The binder covers a mixed surface of helices and loops on a peptidase M15C domain-containing protein from Acidobacteriota. The site includes a hydrophobic patch, an acidic loop and a second loop bearing basic residues. The binder, a 64-residue minibinder, lays two helices across this surface and runs its N-terminal tail along the acidic loop. All structures and effects on binding are computed, and none has been tested by experiment.

Target sequence: MSQSLGADAVAPTRVITPPHGLDQIVTTFGNIFDYIREDHTLDPEWQAEALQQVPLPFALPLSWDRSRTVQRISCHKLLAQTCADIFLRIQSAGLQGQTTSFGGCFAFRPQRTGAKLSTHAWGIALDLNPESNAQGTAGNMNPRVVAIFKEVGFAWGGEWQGSKRDPMHFQFCTGY

Starting binder sequence: GPGERIPIPDPLEFIREANAYMKRKHNEYLKEHGLTPDTIPIAESEKVFQEAFQEFLREHIKPQ

Here is the predicted structure of the unmutated complex.
């Protein structure tokens, strides 16, 4: 007879626990530097193995090209259900109008103001509404949207201090 | 070849070393330019970190 966890068809949203610190990020989400090529580029197999497309319940304009929209985003495969649930909760709360553009999830690069490889490199961070939520400002991210992200384990960059403050940015980790 | 992955024996430590390298280069830049973490423009900070990251990769990943 299967265990209730493995056979529980009525289980609520599956949520993994956000890792704390770089060691746990790498252990949980993968060692991206196994994918660095001799020419210093990232092997596209990283994305193929680590990331998953997540359908969205409504379309989002792209912040870098507002004439285009997406109805799916790429994120780390372990967060696929979590990300889908976030946007379903946003829709169920009638908050689609508070998510005006998508600023990206995956990017292999350092942070802009910190001496760290960006959490976007693991596909565990999401940027929303960058046009009105520039780094270093208070921004205007809707508090109910922030609460939805926090309920599933994301940290919000709008709570960071000084020039690090990043109100567009949500990431699935702490201590980084 | 250039399209092949390079084996990194301790990849977690490699990430730590990259981060430490970027911190050192950024601190050197701040000192050289009379800046602090609170006064450096974000775009300038971003450029310094981007350049330091690429420099780290070039110095630690060499053709076989």

Each mutant is made from the running best, initially the starting binder, and compared with it.

K23E reverses the charge of a residue in the binder's first helix that rests against target A115. For this variant, the predicted binding affinity improves, and it becomes the running best. E23 keeps the same contact, so the contacts do not explain the gain. One possibility is that a negative charge suits the neighborhood of target K116, although no salt bridge appears.

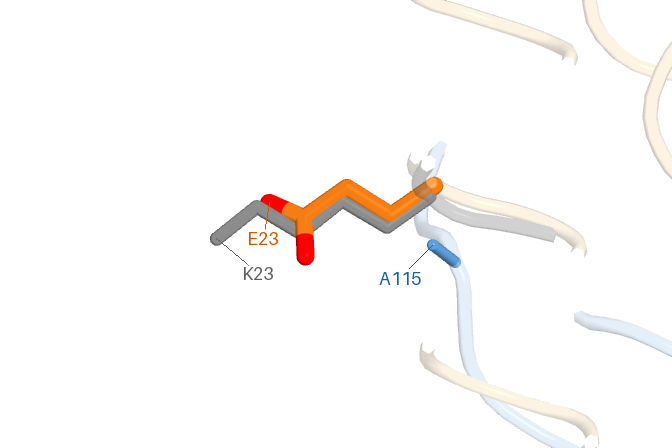
K23E is shown beside target A115, with the old side chain in gray, the new one in orange and the target in blue. These views use one predicted model apiece and draw its polar contacts as dashes; some don't hold up in repeat predictions, and the text doesn't count them.

R58H and Q64N alter the binder's C-terminal region, where R58 in the second helix lies against target H40 and the Q64 backbone hydrogen-bonds to target E38. Set against the running best, this mutant is indistinguishable in modeled binding and is not kept. Both contacts survive, suggesting that neither requires the original side chain.

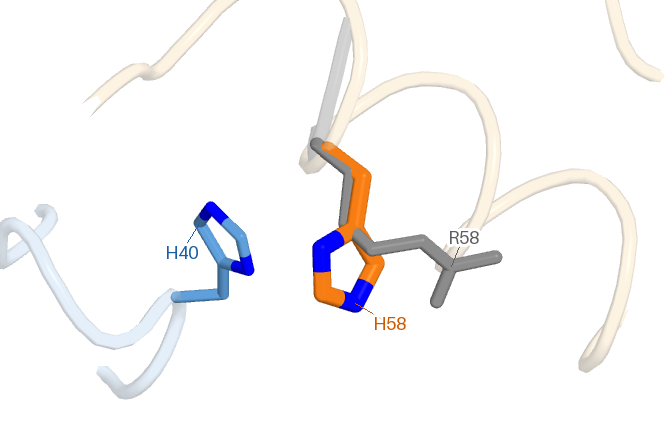
R58H is shown with target H40.

R5Y and N19S change the tail and first helix together. Binder R5 contacts target Y35 and forms salt bridges with target D43 and E45, while binder N19 touches target A115 and K116 and hydrogen-bonds to the L117 backbone. The pair is predicted to be detrimental to binding and is dropped. Y5 only grazes target D34 and I36, and S19 bonds to the target A115 backbone instead. Binder G1, P2 and I6 also lose backbone hydrogen bonds. Removing the positive charge may loosen the tail, but the two mutations' effects cannot be separated here.

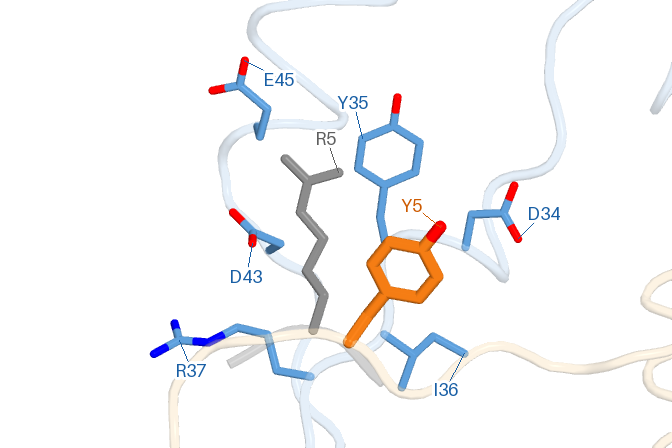
R5Y is shown among target D34, Y35, I36, R37, D43 and E45.

P37L replaces a proline in the loop between the binder's helices that makes only glancing contact with target S163. With P37L in place, computed binding stays level, and proline is retained. L37 hydrogen-bonds to target S163 through its backbone, so the added hydrophobic side chain appears to find no use.

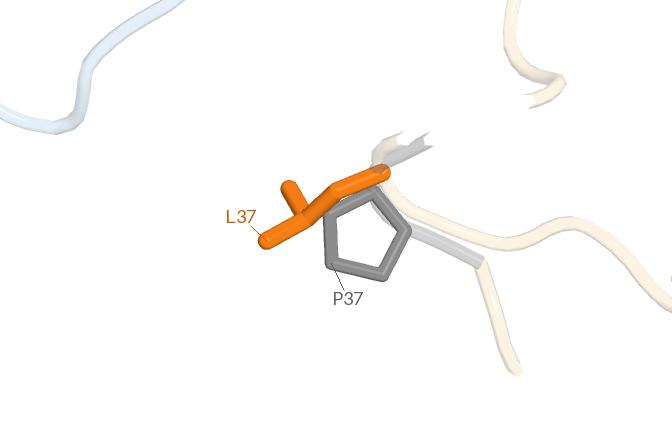
P37L is shown alone, with no target residue near enough to draw.

R58Q removes the charge from the second-helix residue lying against target H40. For this variant, the predicted affinity holds steady, and the running best is unchanged. Glutamine meets H40 too, which suggests that this contact does not depend on a positive charge.

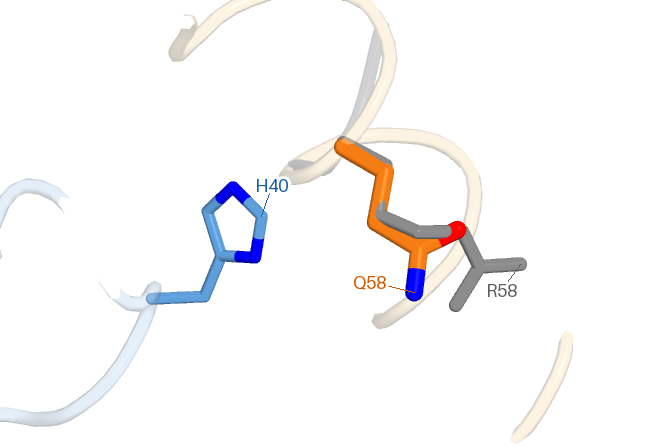
R58Q is shown beside target H40.

L57A shortens a second-helix leucine that contacts target F33 and H40. Compared with the running best, the mutant is far inferior in predicted binding and is rejected. A57 still reaches H40 but no longer F33. Binder F53 also loses contact with target F33 and L117, and binder N19 loses its bond to the L117 backbone, although binder D38 gains one to the target S163 backbone. The leucine's bulk probably supports a wider hydrophobic cluster that alanine cannot maintain.

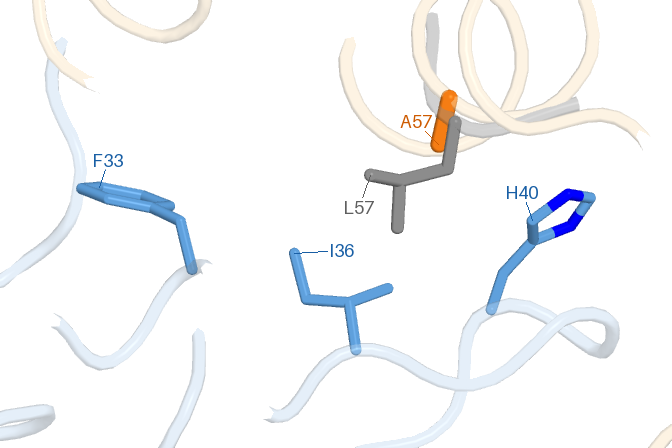
L57A is shown with target F33, I36 and H40.

M22L and E23L place adjacent leucines in the first helix, where M22 touches target P110, A115 and K116, and E23 touches A115. For binding to the target, the pair is predicted to be neutral, and it is not adopted. L22 loses P110, while L23 keeps A115. Binder N19 trades its A115 contact for a hydrogen bond to target Y176, so small losses and gains may cancel.

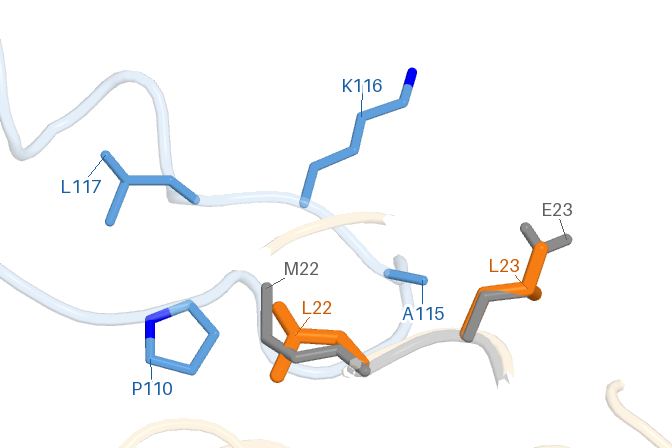
M22L and E23L are shown against target P110, A115, K116 and L117.

R5F puts an aromatic ring in place of the tail arginine that contacts target Y35 and pairs with target D43 and E45. With R5F in place, modeled binding falls sharply, and arginine stays. F5 touches all three residues but cannot form salt bridges, and the backbone bonds from binder P2 to target D39 and from binder I6 to target I36 disappear. This single mutation suggests that charge pairing holds the tail in register in a way that packing alone does not.

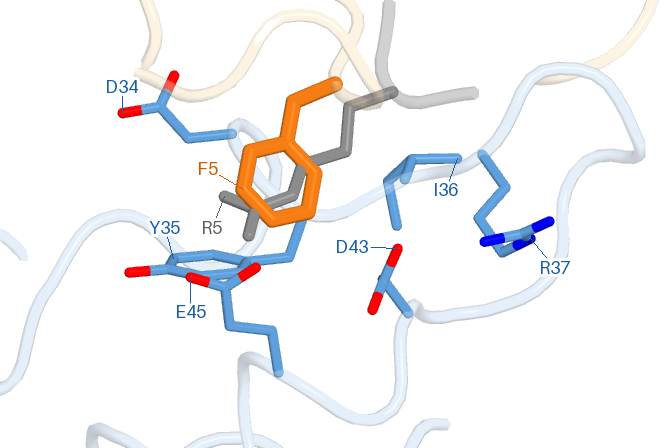
R5F is shown among target D34, Y35, I36, R37, D43 and E45.

G3F and R5G both lie in the tail, where the G3 backbone hydrogen-bonds to target R37 and R5 engages target Y35, D43 and E45. For this variant, the predicted affinity declines, and neither mutation is kept. Neither new residue holds a stable contact, and binder G1, P2 and E4 lose their backbone bonds to target E38 and D39. The result again fits an anchoring role for R5, though added bulk at position 3 may contribute.

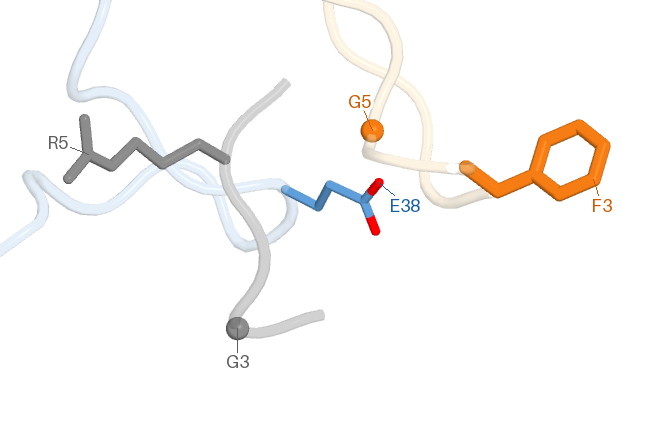
G3F and R5G are shown near target E38, with the earlier binder overlaid on the new pose.

Q64S shortens the binder's terminal residue, whose backbone bonds to target E38. Its computed binding proves indistinguishable from that of the running best, which stands. Serine keeps the backbone bond and adds a side-chain bond to E38, while binder G1 loses its own bond to that residue, possibly offsetting the addition.

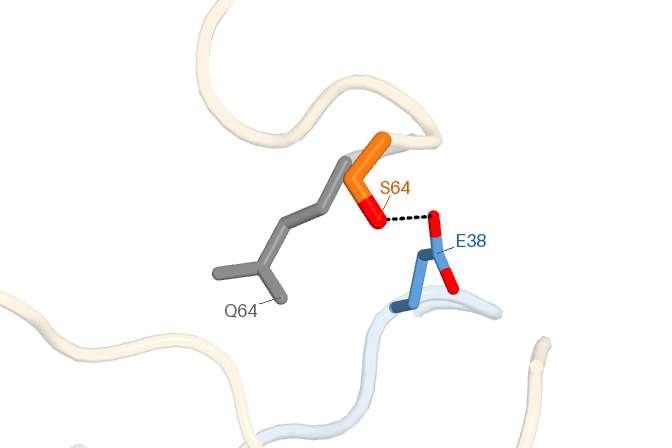
Q64S is shown beside target E38.

F14L and F49Y change one phenylalanine in each helix. Binder F14 rests on target F33, and binder F49 spans target P110 and R112 through A115. The combination is expected to be neutral for binding and is not carried forward. L14 retains F33, while Y49 loses R112. Binder A18 and I61 now reach F33, but other contacts lapse, including the bond from binder S45 to the target R112 backbone. The interface seems to rearrange without net benefit.

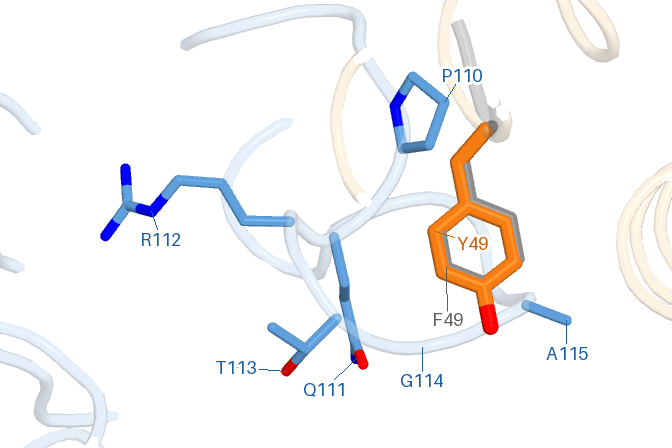
F49Y is shown along the target loop from P110 to A115.

L12D introduces an acid in the first helix, where leucine lies against target L22, D23 and V26. With L12D in place, predicted binding falls steeply, and the mutant is discarded. D12 loses the two hydrophobic partners and sits close to the like charge of target D23. Lost packing and electrostatic repulsion probably act together.

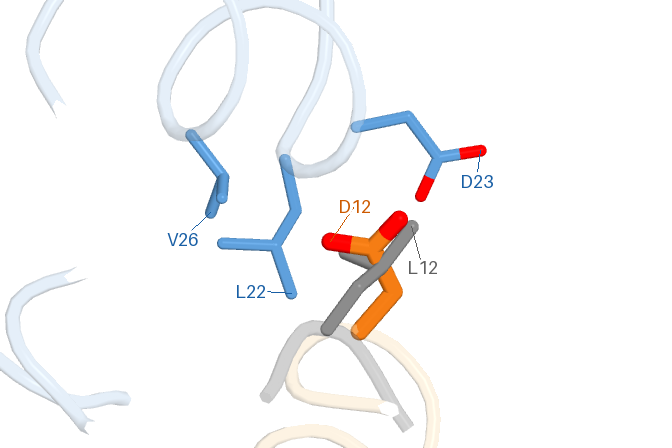
L12D is shown with target L22, D23 and V26.

F14A and F49L remove two aromatic rings from the binder, one resting on target F33 and the other on the target loop from P110 to A115. For this variant, the modeled affinity improves, and it becomes the running best, with K23E retained. A14 still touches F33, while L49 contacts only target T113 and A115. Binder I6, P11 and A18 gain contacts with target R37, D34 and F33, respectively, although binder N19 and I61 lose some packing. A smaller residue at position 14 may let the first helix settle more closely, but neither mutation is tested alone.

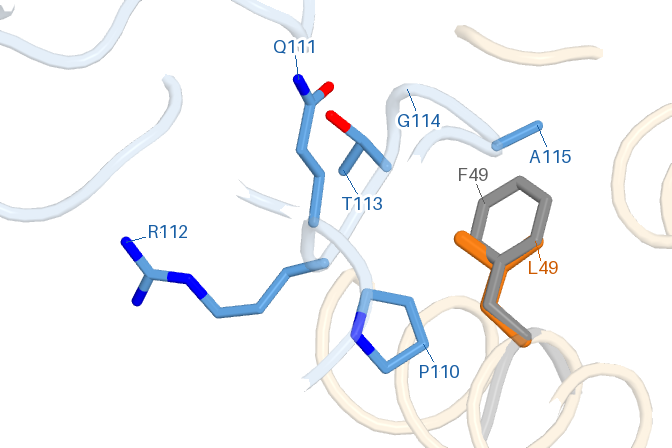
F49L is shown along the target loop from P110 to A115.

E23Q and L57E remove an acid from the first helix and add one to the second. Binder E23 touches target A115, while L57 lies against target H40 and bonds to it through the backbone. Against the running best, predicted binding is far inferior, and the mutant is rejected. No reliable bound arrangement emerges, so new contacts cannot be assigned. Given the L57A result, a charge at this hydrophobic position is the likelier cause, although E23Q may contribute.

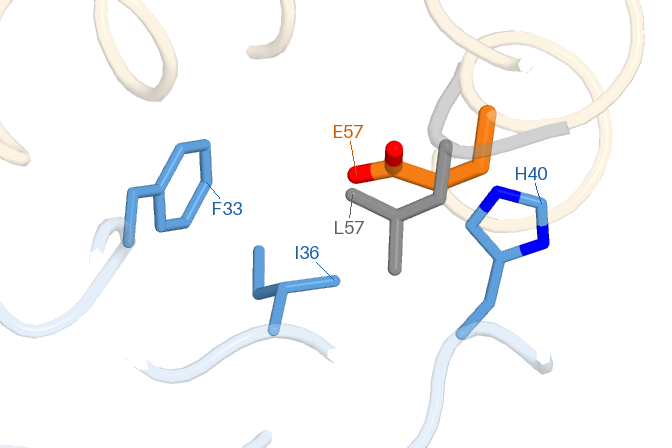
L57E is shown with target F33, I36 and H40, with the mutant overlaid on the earlier design's pose.

R58L makes the second-helix residue beside target H40 hydrophobic. The mutation is computed to be neutral for binding and is not kept. Leucine preserves the contact, as histidine and glutamine do, so this position appears to accept quite different chemistries.

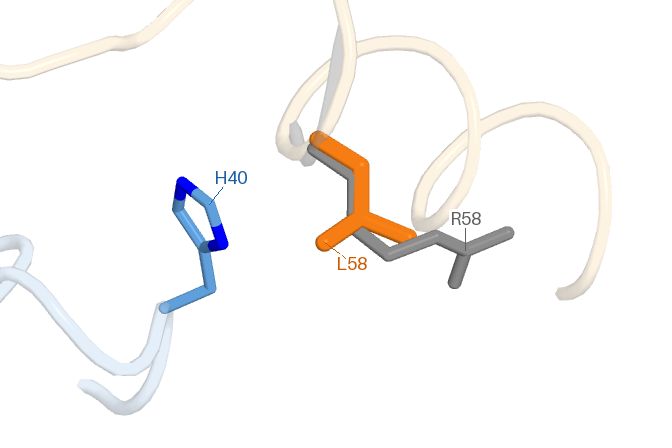
R58L is shown beside target H40.

D38N neutralizes an aspartate in the binder's connecting loop that hydrogen-bonds to both the backbone and side chain of target S163. With D38N in place, predicted binding stays level, and aspartate remains. N38 keeps only the bond to the backbone, while binder S45 gains contact with target T113. The lost bond is probably either minor or compensated.

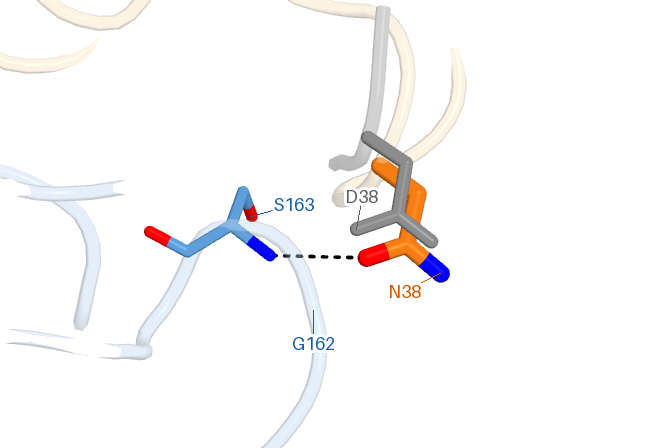
D38N is shown with target G162 and S163.

E46I replaces a second-helix glutamate that lies against target R112 and shares a backbone hydrogen bond with it. For this variant, the expected affinity holds steady, leaving the running best in place. I46 still touches R112 but lacks the bond. Binder I42 loses target R112 and T113, while binder L57 regains target F33. An acid at position 46 seems dispensable despite the neighboring arginine.

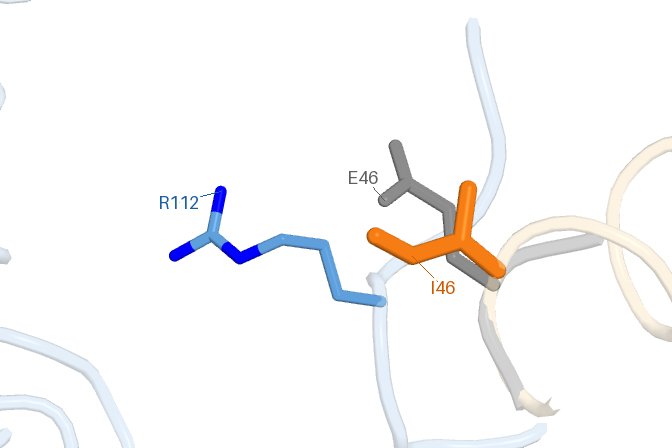
E46I is shown beside target R112.

Q54R lengthens a second-helix residue that only brushes target H40. The mutant matches the running best in modeled binding and is not adopted. R54 makes no lasting contact with the target, consistent with a position at the margin of the interface.

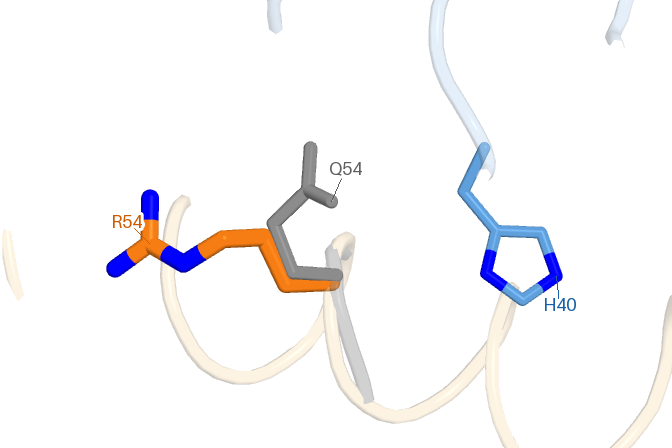
Q54R is shown near target H40.

A43E and L49F both lie in the second helix, where A43 has no persistent target contact and L49 touches target T113 and A115. For binding to the target, the pair is predicted to be neutral, and it is not kept. E43 finds no partner, while F49 recovers target P110, R112 and G114 as binder D38 and I42 give up some contact elsewhere. The ring's wider reach brings no evident advantage. This points toward F14A as the source of the earlier gain, provided that A43E has little effect of its own.

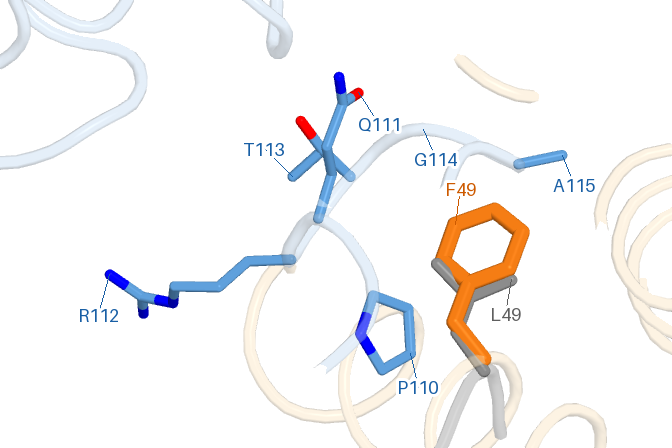
L49F is shown along the target loop from P110 to A115.

The best design overall carries F14A, K23E and F49L. It is predicted to bind far better than the starting binder, and its interface is modeled with confidence.

Final binder sequence: GPGERIPIPDPLEAIREANAYMERKHNEYLKEHGLTPDTIPIAESEKVLQEAFQEFLREHIKPQ

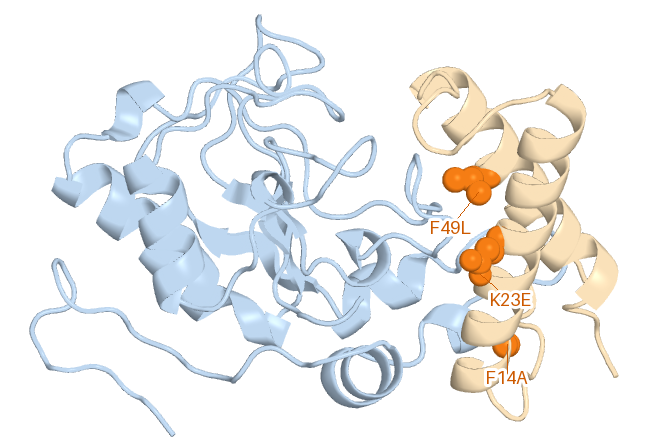
The final complex is shown with the target in pale blue, the binder in pale orange and the side chains that differ from the start as orange spheres.

The predictions favor a binder with hydrophobic anchors on both helices and a positive charge on the tail. Leucine at binder position 12 covers target L22 and V26, and leucine at 57 sits by target H40, apparently supporting the packing of binder F53 on target F33 and L117. Arginine at 5 pairs with target D43 and seems to secure the tail's backbone bonds along target I36 to D39. Binder I15, R16 and F53 also contact the target, but their importance is untested.

Around these anchors, the predictions prefer glutamate to lysine at binder position 23 and favor alanine at 14 together with leucine at 49, where phenylalanine also appears acceptable. Binder positions 37, 38, 46, 54, 58 and 64 tolerate the substitutions tried without predicted gain. The changes to avoid are removing the charge at 5, placing an acid at 12 beside target D23, and shrinking the leucine at 57 or, probably, replacing it with an acid.